# Substitutions in an antibody Fv against a Legionellales CSD protein

The target is a cold-shock domain (CSD) protein from Legionellales, possibly just one domain of the full protein. Its site is a patch of strands rich in aromatic residues, bordered by loops carrying lysines.

Target sequence: MSIKSIIQRLKDLFCKTSRMSGIIKFFDRKKRFGFIVSGNNEYFFHAAATDPRDFKALQDGQAVTFTITKGKKGPQADKIEIVR

Starting Fv: VH: EVQLVESGGGLVQPGGSLRLSCAASGFILIYQGMNWVRQAPGKGLEWVGEIGPITPTQTTHYAESVKGRFTISRDDSKNSLYLQMNSLKTEDTAVYYCAREDLHANDTGDSTSDLDPWGQGTTVTVSS VL: DIVMTQTPLSLSVTPGQPASISCKSSQSLLDSDGNNDLNWVLQKPGQSPQRLIYEASKRASGVPDRFSGSGSGTDFTLKISRVEAEDVGVYYCMQNLELITFGQGTKLEIK

The predicted pose of the binder on its target:
Amino acid sequence: MSIKSIIQRLKDLFCKTSRMSGIIKFFDRKKRFGFIVSGNNEYFFHAAATDPRDFKALQDGQAVTFTITKGKKGPQADKIEIVR
Amino acid sequence: EVQLVESGGGLVQPGGSLRLSCAASGFILIYQGMNWVRQAPGKGLEWVGEIGPITPTQTTHYAESVKGRFTISRDDSKNSLYLQMNSLKTEDTAVYYCAREDLHANDTGDSTSDLDPWGQGTTVTVSS
Amino acid sequence: DIVMTQTPLSLSVTPGQPASISCKSSQSLLDSDGNNDLNWVLQKPGQSPQRLIYEASKRASGVPDRFSGSGSGTDFTLKISRVEAEDVGVYYCMQNLELITFGQGTKLEIK
């Protein structure tokens, strides 16, 4: 097993299994973007990072879980799920 | 209604300092990218710098001509953007505009942006 | 920095005739999503700049359909199908793929 393969496996496991909890602090419904607060940080998200069936639930104060991905302006939230 | 209003321009001597303000209404400024753009008399538009929205990696960027002399900041409580200009030179004489980076996201998560709105501008004259 | 080059720098047009402005970038403006990060901005006499076209070809709200943008990669064009007196001003192309840079501007006049 090559060192590159081991590093890639670790990156894959960490990225794919690392979920965070947060609360939507701001959502612009017309522009389809918002920000999730988690701890002391805020993360940008597109509405496309959520299930389309959850679009109506996207609003200030909504609890979510999410992962971090690389975006144009730095880390952003992805794979966003509503906490019911 | 989305609106930007600049203020704080005036006459200042070379080597002096001046702080410009940009008051935003109709949107929450800290969640938007914001830009300063200037226009010297009779010249074209020149980008001055940007401040990104509030994020863990929020950054500012500046044109080489102003780097180290100008600082962009904002105040959440006043919904306002600022440009602190130090060590002013005669070539900094211009009308200064603030402009919002308006995001265009679609259903697939693709996004682009442009500048909208622009303020009316505030005039800075650096002269001895 | 991405250098934006406009041609012509000045254009004099008879009312009702078409106008065309070229903008070339020193490198491709295609972003990671496949969109062209190229915008057109108009500054009418005595006014602040206003957006016209974004994403190379999409008209901003309120922009008449006689304005159209086209092009991809490094070569872009703004066309006005029938110039009207209210179209006078300076047209800038602007890229925002990496920081922001403007073209030199093209002054449109009515002759």

H: and L: mark the binder's heavy and light chains, and unprefixed residues belong to the target. Numbering is sequential along each chain, not by an antibody scheme. All structures and binding outcomes here are computed predictions, not measurements.

## H:Pro56Leu

H:Pro56Leu is a predicted loss for binding. In the starting design, this CDR-H2 proline rests against Asn41 and Tyr43, whereas the leucine candidate cannot be placed reliably. Proline's rigidity may help shape the loop, and it stays.

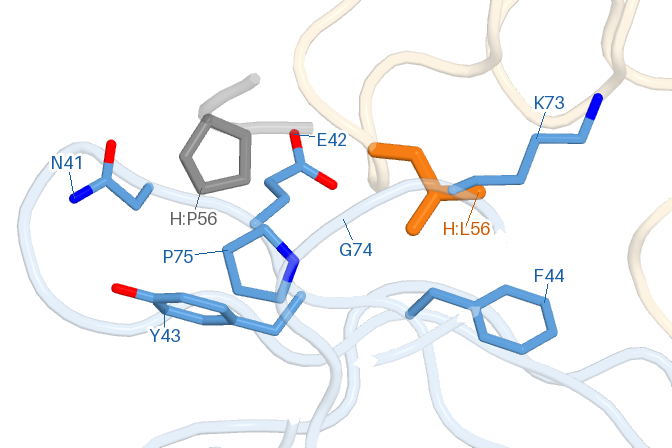
H:Pro56Leu laid onto the earlier pose near Asn41 and Tyr43, with the old side chain gray, the new one orange and target residues blue. Throughout, dashed lines are the polar contacts of just the one model drawn; the text counts only contacts that most of the models share.

## L:Asp33Glu

L:Asp33Glu makes the Fv bind about the same in the prediction. The CDR-L1 aspartate forms a salt bridge with Lys72, while the longer glutamate finds no lasting partner. That bridge appears dispensable, and the working design is unchanged.

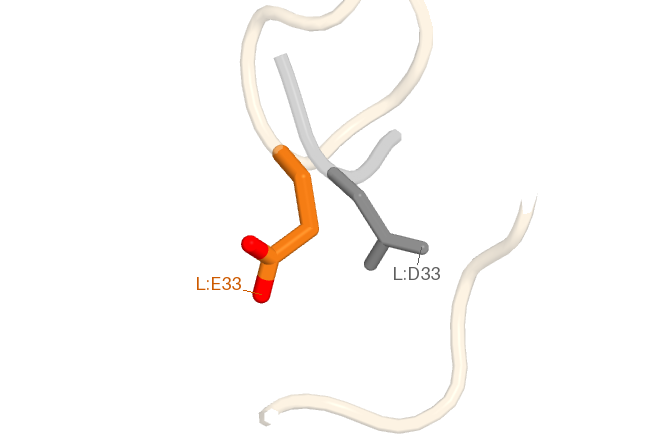
L:Asp33Glu, with the old binder laid onto the new pose and no target residue close enough to draw.

## H:Ala105Phe

Due to H:Ala105Phe, the modelled interaction is greatly reinforced. Alanine at this CDR-H3 position reaches only His46, but phenylalanine also lies against Lys31, Phe33 and Phe44. Elsewhere, H:Leu103 gains a backbone hydrogen bond to Lys31, and H:Asp107 loses its salt bridge with Arg32. The ring probably covers aromatic surface that a methyl group leaves exposed. This candidate becomes the working design.

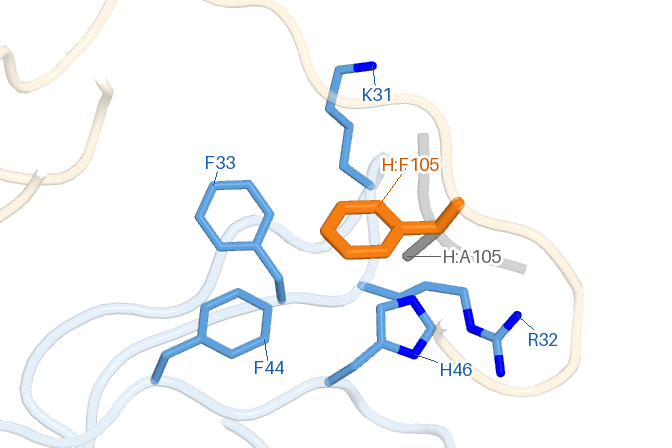
H:Ala105Phe with Lys31, Arg32, Phe33, Phe44 and His46.

## H:Ser111Tyr

Consider H:Ser111Tyr. Relative to the working design, predicted affinity is raised. This CDR-H3 position keeps its backbone hydrogen bond to Lys72, and tyrosine adds packing against Lys72 and Lys73. A broad ring plausibly suits the long hydrocarbon stems of these lysines. The substitution is carried forward.

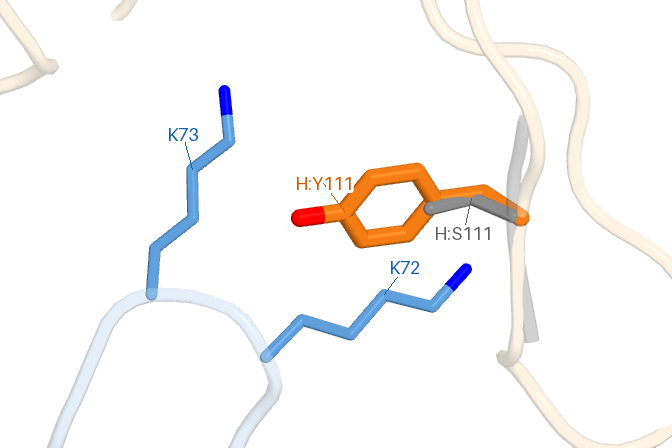
H:Ser111Tyr with Lys72 and Lys73.

## H:Phe105Leu

H:Phe105Leu is a large loss for computed binding. Phenylalanine spans Lys31, Phe33, Phe44 and His46, but the leucine complex is too uncertain for its contacts to be read. Hydrophobicity alone seems insufficient here, and phenylalanine stays.

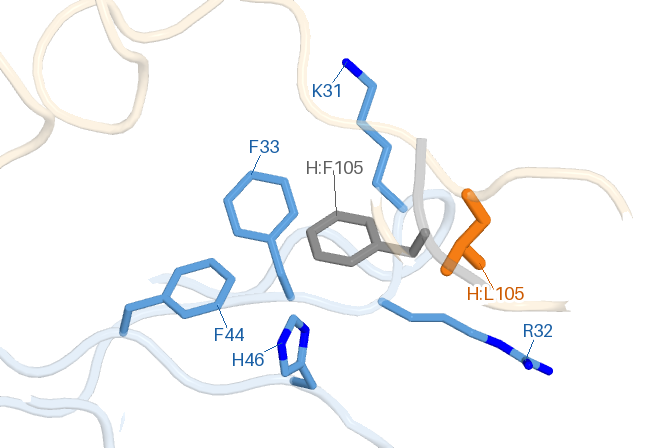
H:Phe105Leu with Lys31, Phe33, Phe44 and His46.

## H:Ile54Val

With H:Ile54Val, the Fv is expected to bind much as before. Both branched side chains lie against Glu42 from CDR-H2, suggesting that isoleucine's extra carbon adds little. The working design keeps isoleucine.

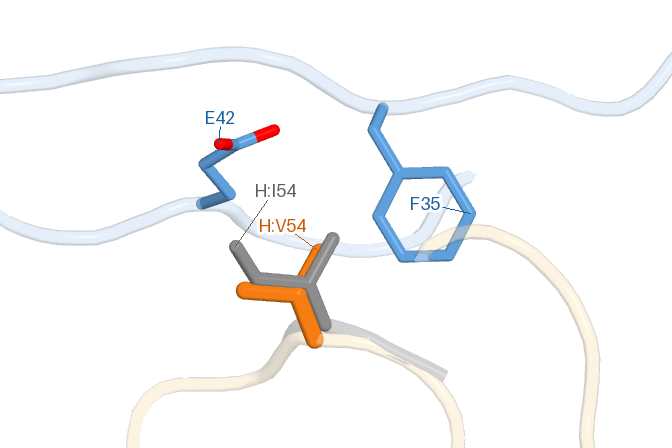
H:Ile54Val near Phe35 and Glu42, with the old binder laid onto the new pose.

## H:Tyr31Ala

Due to H:Tyr31Ala, the predicted interaction is severely undermined. The CDR-H1 tyrosine sits against Phe26, Phe35 and Glu42 and hydrogen-bonds to Glu42. Alanine retains only the Phe26 contact. A new salt bridge between L:Asp37 and Lys72 apparently cannot make up for the missing ring and hydroxyl, so tyrosine stays.

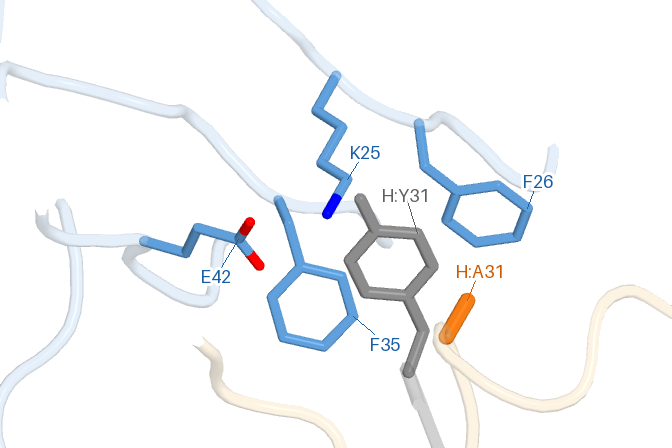
H:Tyr31Ala with Lys25, Phe26, Phe35 and Glu42.

## H:Tyr31Val

Consider H:Tyr31Val. Against the working design, modelled affinity is sharply lowered. Valine reaches Phe26 and Phe35 but not Glu42, and H:Pro56 loses contact with Asn41. Touching the phenylalanines with a small aliphatic group seems not to be enough. The candidate is set aside.

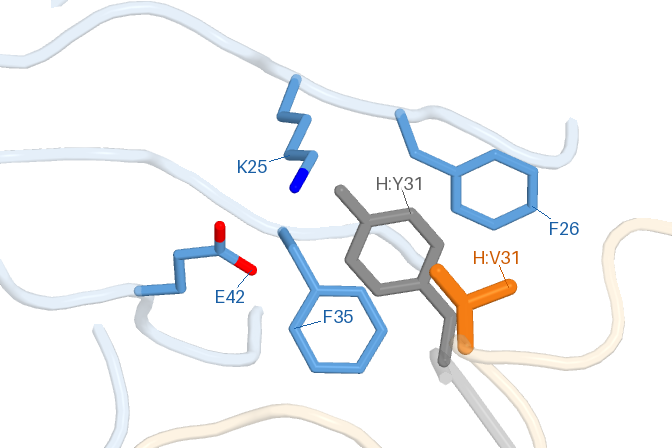
H:Tyr31Val with Lys25, Phe26, Phe35 and Glu42.

## H:Gln32His

H:Gln32His is a predicted gain for binding. Both glutamine and histidine only graze Phe33 from CDR-H1, so the contacts do not explain the result. Histidine joins H:Phe105 and H:Tyr111 in the working design.

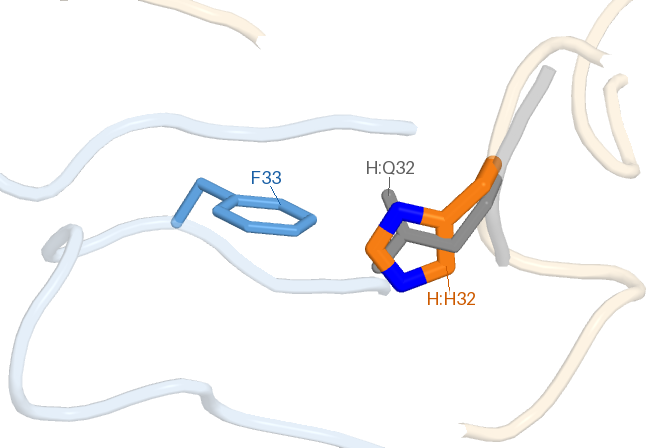
H:Gln32His with Phe33.

## H:Asp110Ile

H:Asp110Ile makes the Fv bind worse in the prediction. In the working design, this CDR-H3 aspartate forms a salt bridge with Lys72. Isoleucine makes no stable contact, and H:Phe105 loses its packing against Lys31. Removing a charge partner for the lysine is a likely cost, and aspartate is retained.

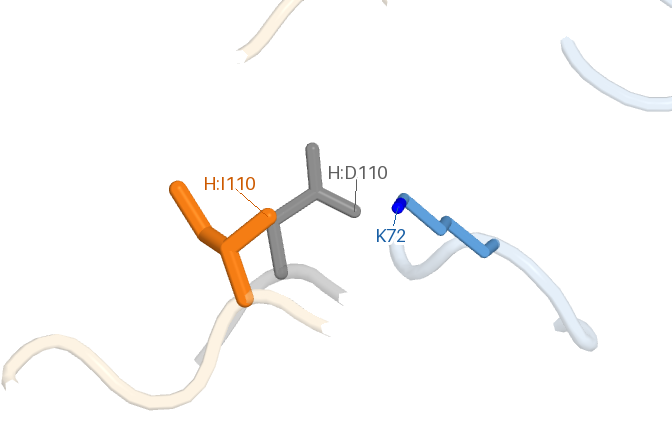
H:Asp110Ile near Lys72, with the old binder laid onto the new pose.

## H:Tyr111Gln

Due to H:Tyr111Gln, the computed interaction is undermined. Glutamine preserves both the backbone hydrogen bond and the packing that tyrosine now makes with Lys72. The differences lie elsewhere: H:Pro53 parts from Lys73, H:Phe105 parts from Lys31, and Lys72 exchanges its salt bridge with H:Asp110 for bridges with L:Asp31 and L:Asp33. Tyrosine may help organize its surroundings, and it stays.

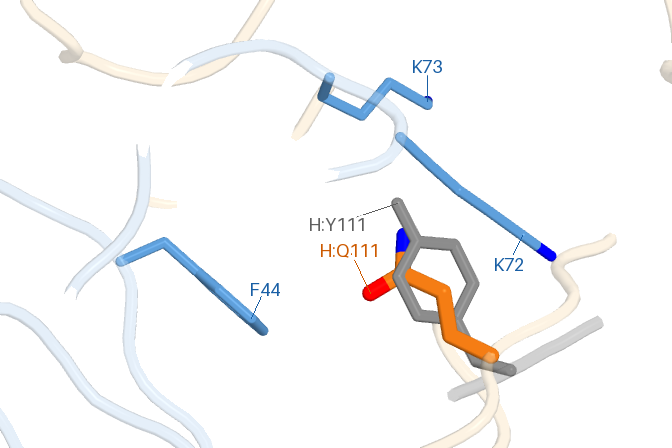
H:Tyr111Gln with Phe44, Lys72 and Lys73.

## H:Thr57Gly

Consider H:Thr57Gly. Predicted affinity is neither clearly raised nor lowered. The CDR-H2 threonine only brushes Lys73 and Pro75, and glycine has no persistent contact. H:Thr55 gains packing against Phe35 and a hydrogen bond to the Lys73 backbone, and H:Pro56 reaches Pro75, while H:Ile54 leaves Phe35. These shifts may roughly cancel. The substitution is not adopted.

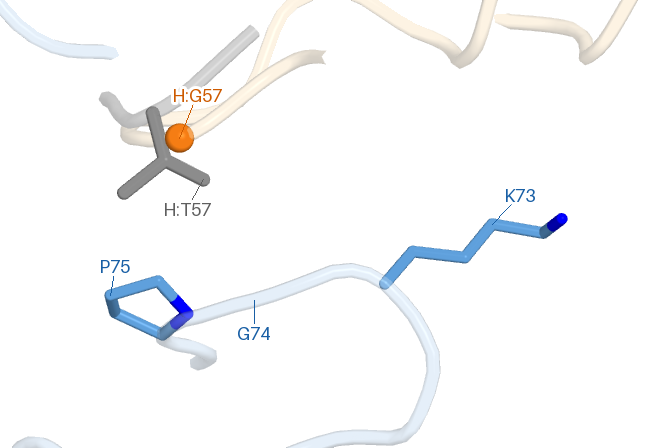
H:Thr57Gly with Lys73, Gly74 and Pro75.

## H:Thr55Arg

H:Thr55Arg is a large loss for modelled binding. This CDR-H2 threonine lies at the fringe of Phe35, Glu42 and Lys73. Arginine presses against Phe44 and Lys73 and hydrogen-bonds to the Lys73 backbone, so the contacts alone do not account for the drop. A bulky cation may be poorly tolerated beside the lysine-rich loop. Threonine stays.

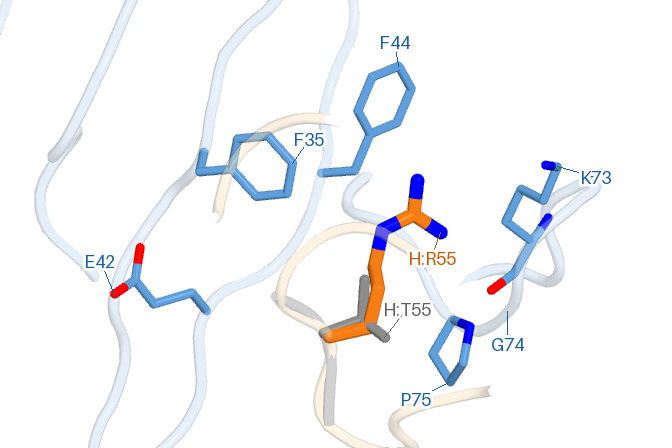
H:Thr55Arg with Phe35, Glu42, Phe44 and Lys73.

## H:Tyr31Leu

H:Tyr31Leu is predicted to make the Fv bind far worse. Leucine keeps Phe26 and Phe35 but gives up both packing and hydrogen bonding with Glu42. H:Leu103 gains contact with Phe44, while H:Pro53 loses Lys73 and H:Ile54 loses Phe35. Even a larger aliphatic group seems unable to stand in for tyrosine, which is retained.

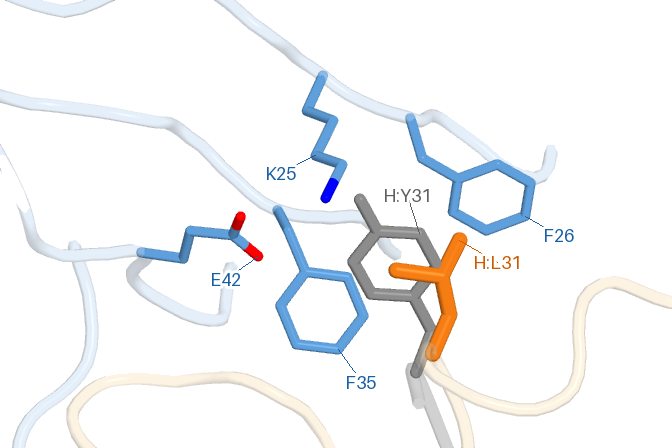
H:Tyr31Leu with Lys25, Phe26, Phe35 and Glu42.

## H:Tyr111Glu

Due to H:Tyr111Glu, the modelled interaction is weakened. Glutamate keeps the backbone hydrogen bond to Lys72 and forms a salt bridge with Lys73, but no longer packs against Lys72. That lysine pairs with L:Asp31 in place of H:Asp110, and H:Phe105 loses Lys31. Complementary charge appears to be worth less here than the ring, so tyrosine stays.

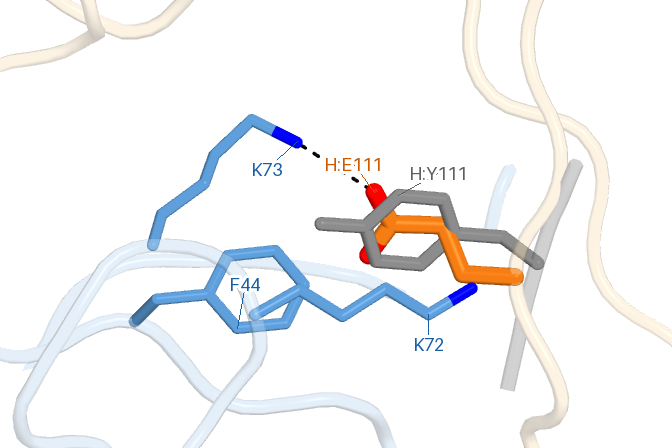
H:Tyr111Glu with Phe44, Lys72 and Lys73.

## H:Phe105Val

Consider H:Phe105Val. Relative to the working design, computed affinity is greatly lowered. Like the original alanine, valine reaches only His46, leaving Lys31, Phe33 and Phe44. H:Leu103 picks up Phe33 and Phe44, and H:Gly109 gains a backbone hydrogen bond to His46, while H:Pro53 loses Lys73. The neighbours apparently cannot replace the ring, and the candidate is dropped.

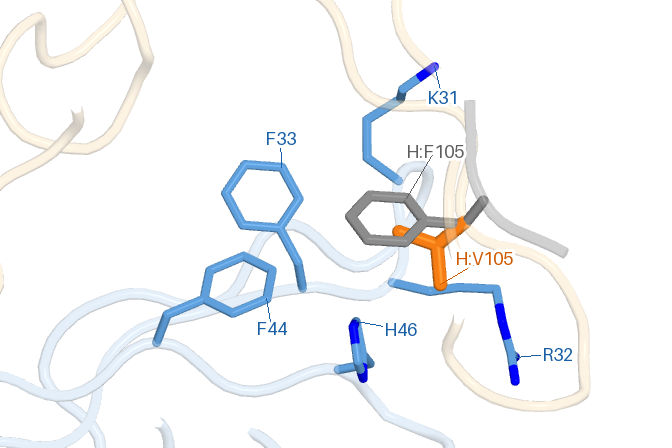
H:Phe105Val with Lys31, Phe33, Phe44 and His46.

## H:Tyr31Phe

H:Tyr31Phe is a predicted loss for binding. Phenylalanine holds Phe26 and Phe35 and adds Lys25, but loses the packing and hydrogen bond with Glu42. The loss is smaller than with alanine, valine or leucine, suggesting that the ring and the hydroxyl each contribute. Tyrosine is kept.

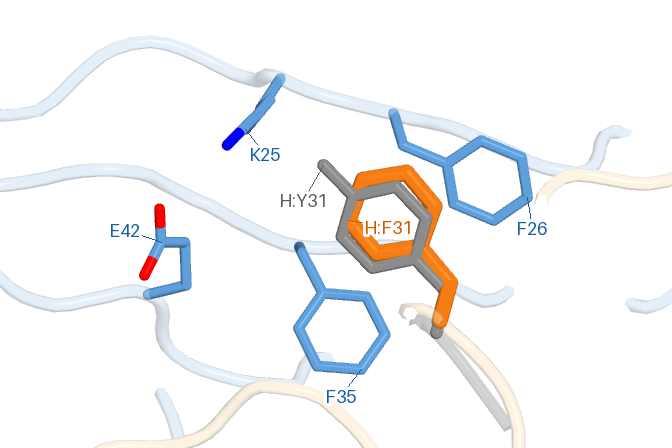
H:Tyr31Phe with Lys25, Phe26, Phe35 and Glu42.

## H:Gln32His, H:Ala105Phe and H:Ser111Tyr together

The best design overall carries these three substitutions and an unchanged light chain. It is predicted to bind far better than the starting Fv, and its interface is modelled with confidence.

Final Fv: VH: EVQLVESGGGLVQPGGSLRLSCAASGFILIYHGMNWVRQAPGKGLEWVGEIGPITPTQTTHYAESVKGRFTISRDDSKNSLYLQMNSLKTEDTAVYYCAREDLHFNDTGDYTSDLDPWGQGTTVTVSS VL: DIVMTQTPLSLSVTPGQPASISCKSSQSLLDSDGNNDLNWVLQKPGQSPQRLIYEASKRASGVPDRFSGSGSGTDFTLKISRVEAEDVGVYYCMQNLELITFGQGTKLEIK

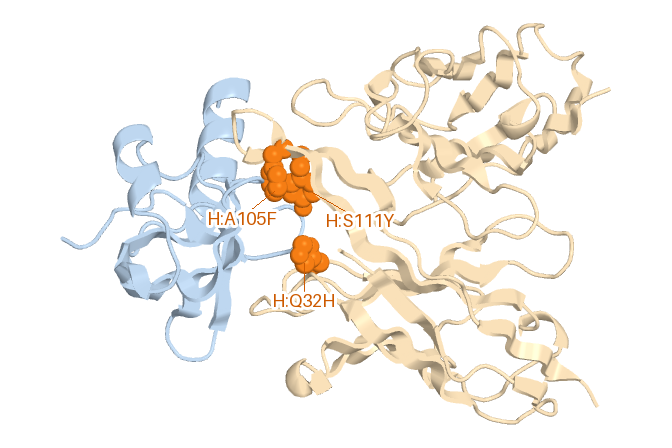
The whole final complex, with the target pale blue, the binder pale orange and the side chains that differ from the start as orange spheres.

## What this target wants from a binder

The predictions favor aromatic side chains over the target's aromatic strands. H:Phe105 covers Phe33, Phe44 and His46 and reaches Lys31, while H:Tyr31 covers Phe26 and Phe35 and offers a hydroxyl to Glu42. At Lys72, they favor the ring of H:Tyr111 alongside the negative charge of H:Asp110. H:Glu101 and H:Asp102 pair with Lys73 and Lys31, respectively, though no candidate tests them. H:His32 is preferred to glutamine for reasons the contacts leave open.

The predictions tolerate H:Ile54Val, H:Thr57Gly and L:Asp33Glu. They disfavor leucine in place of H:Pro56, isoleucine in place of H:Asp110, and serine, glutamine or glutamate in place of H:Tyr111. They argue most strongly against arginine in place of H:Thr55 and against aliphatic replacements for H:Tyr31 or H:Phe105.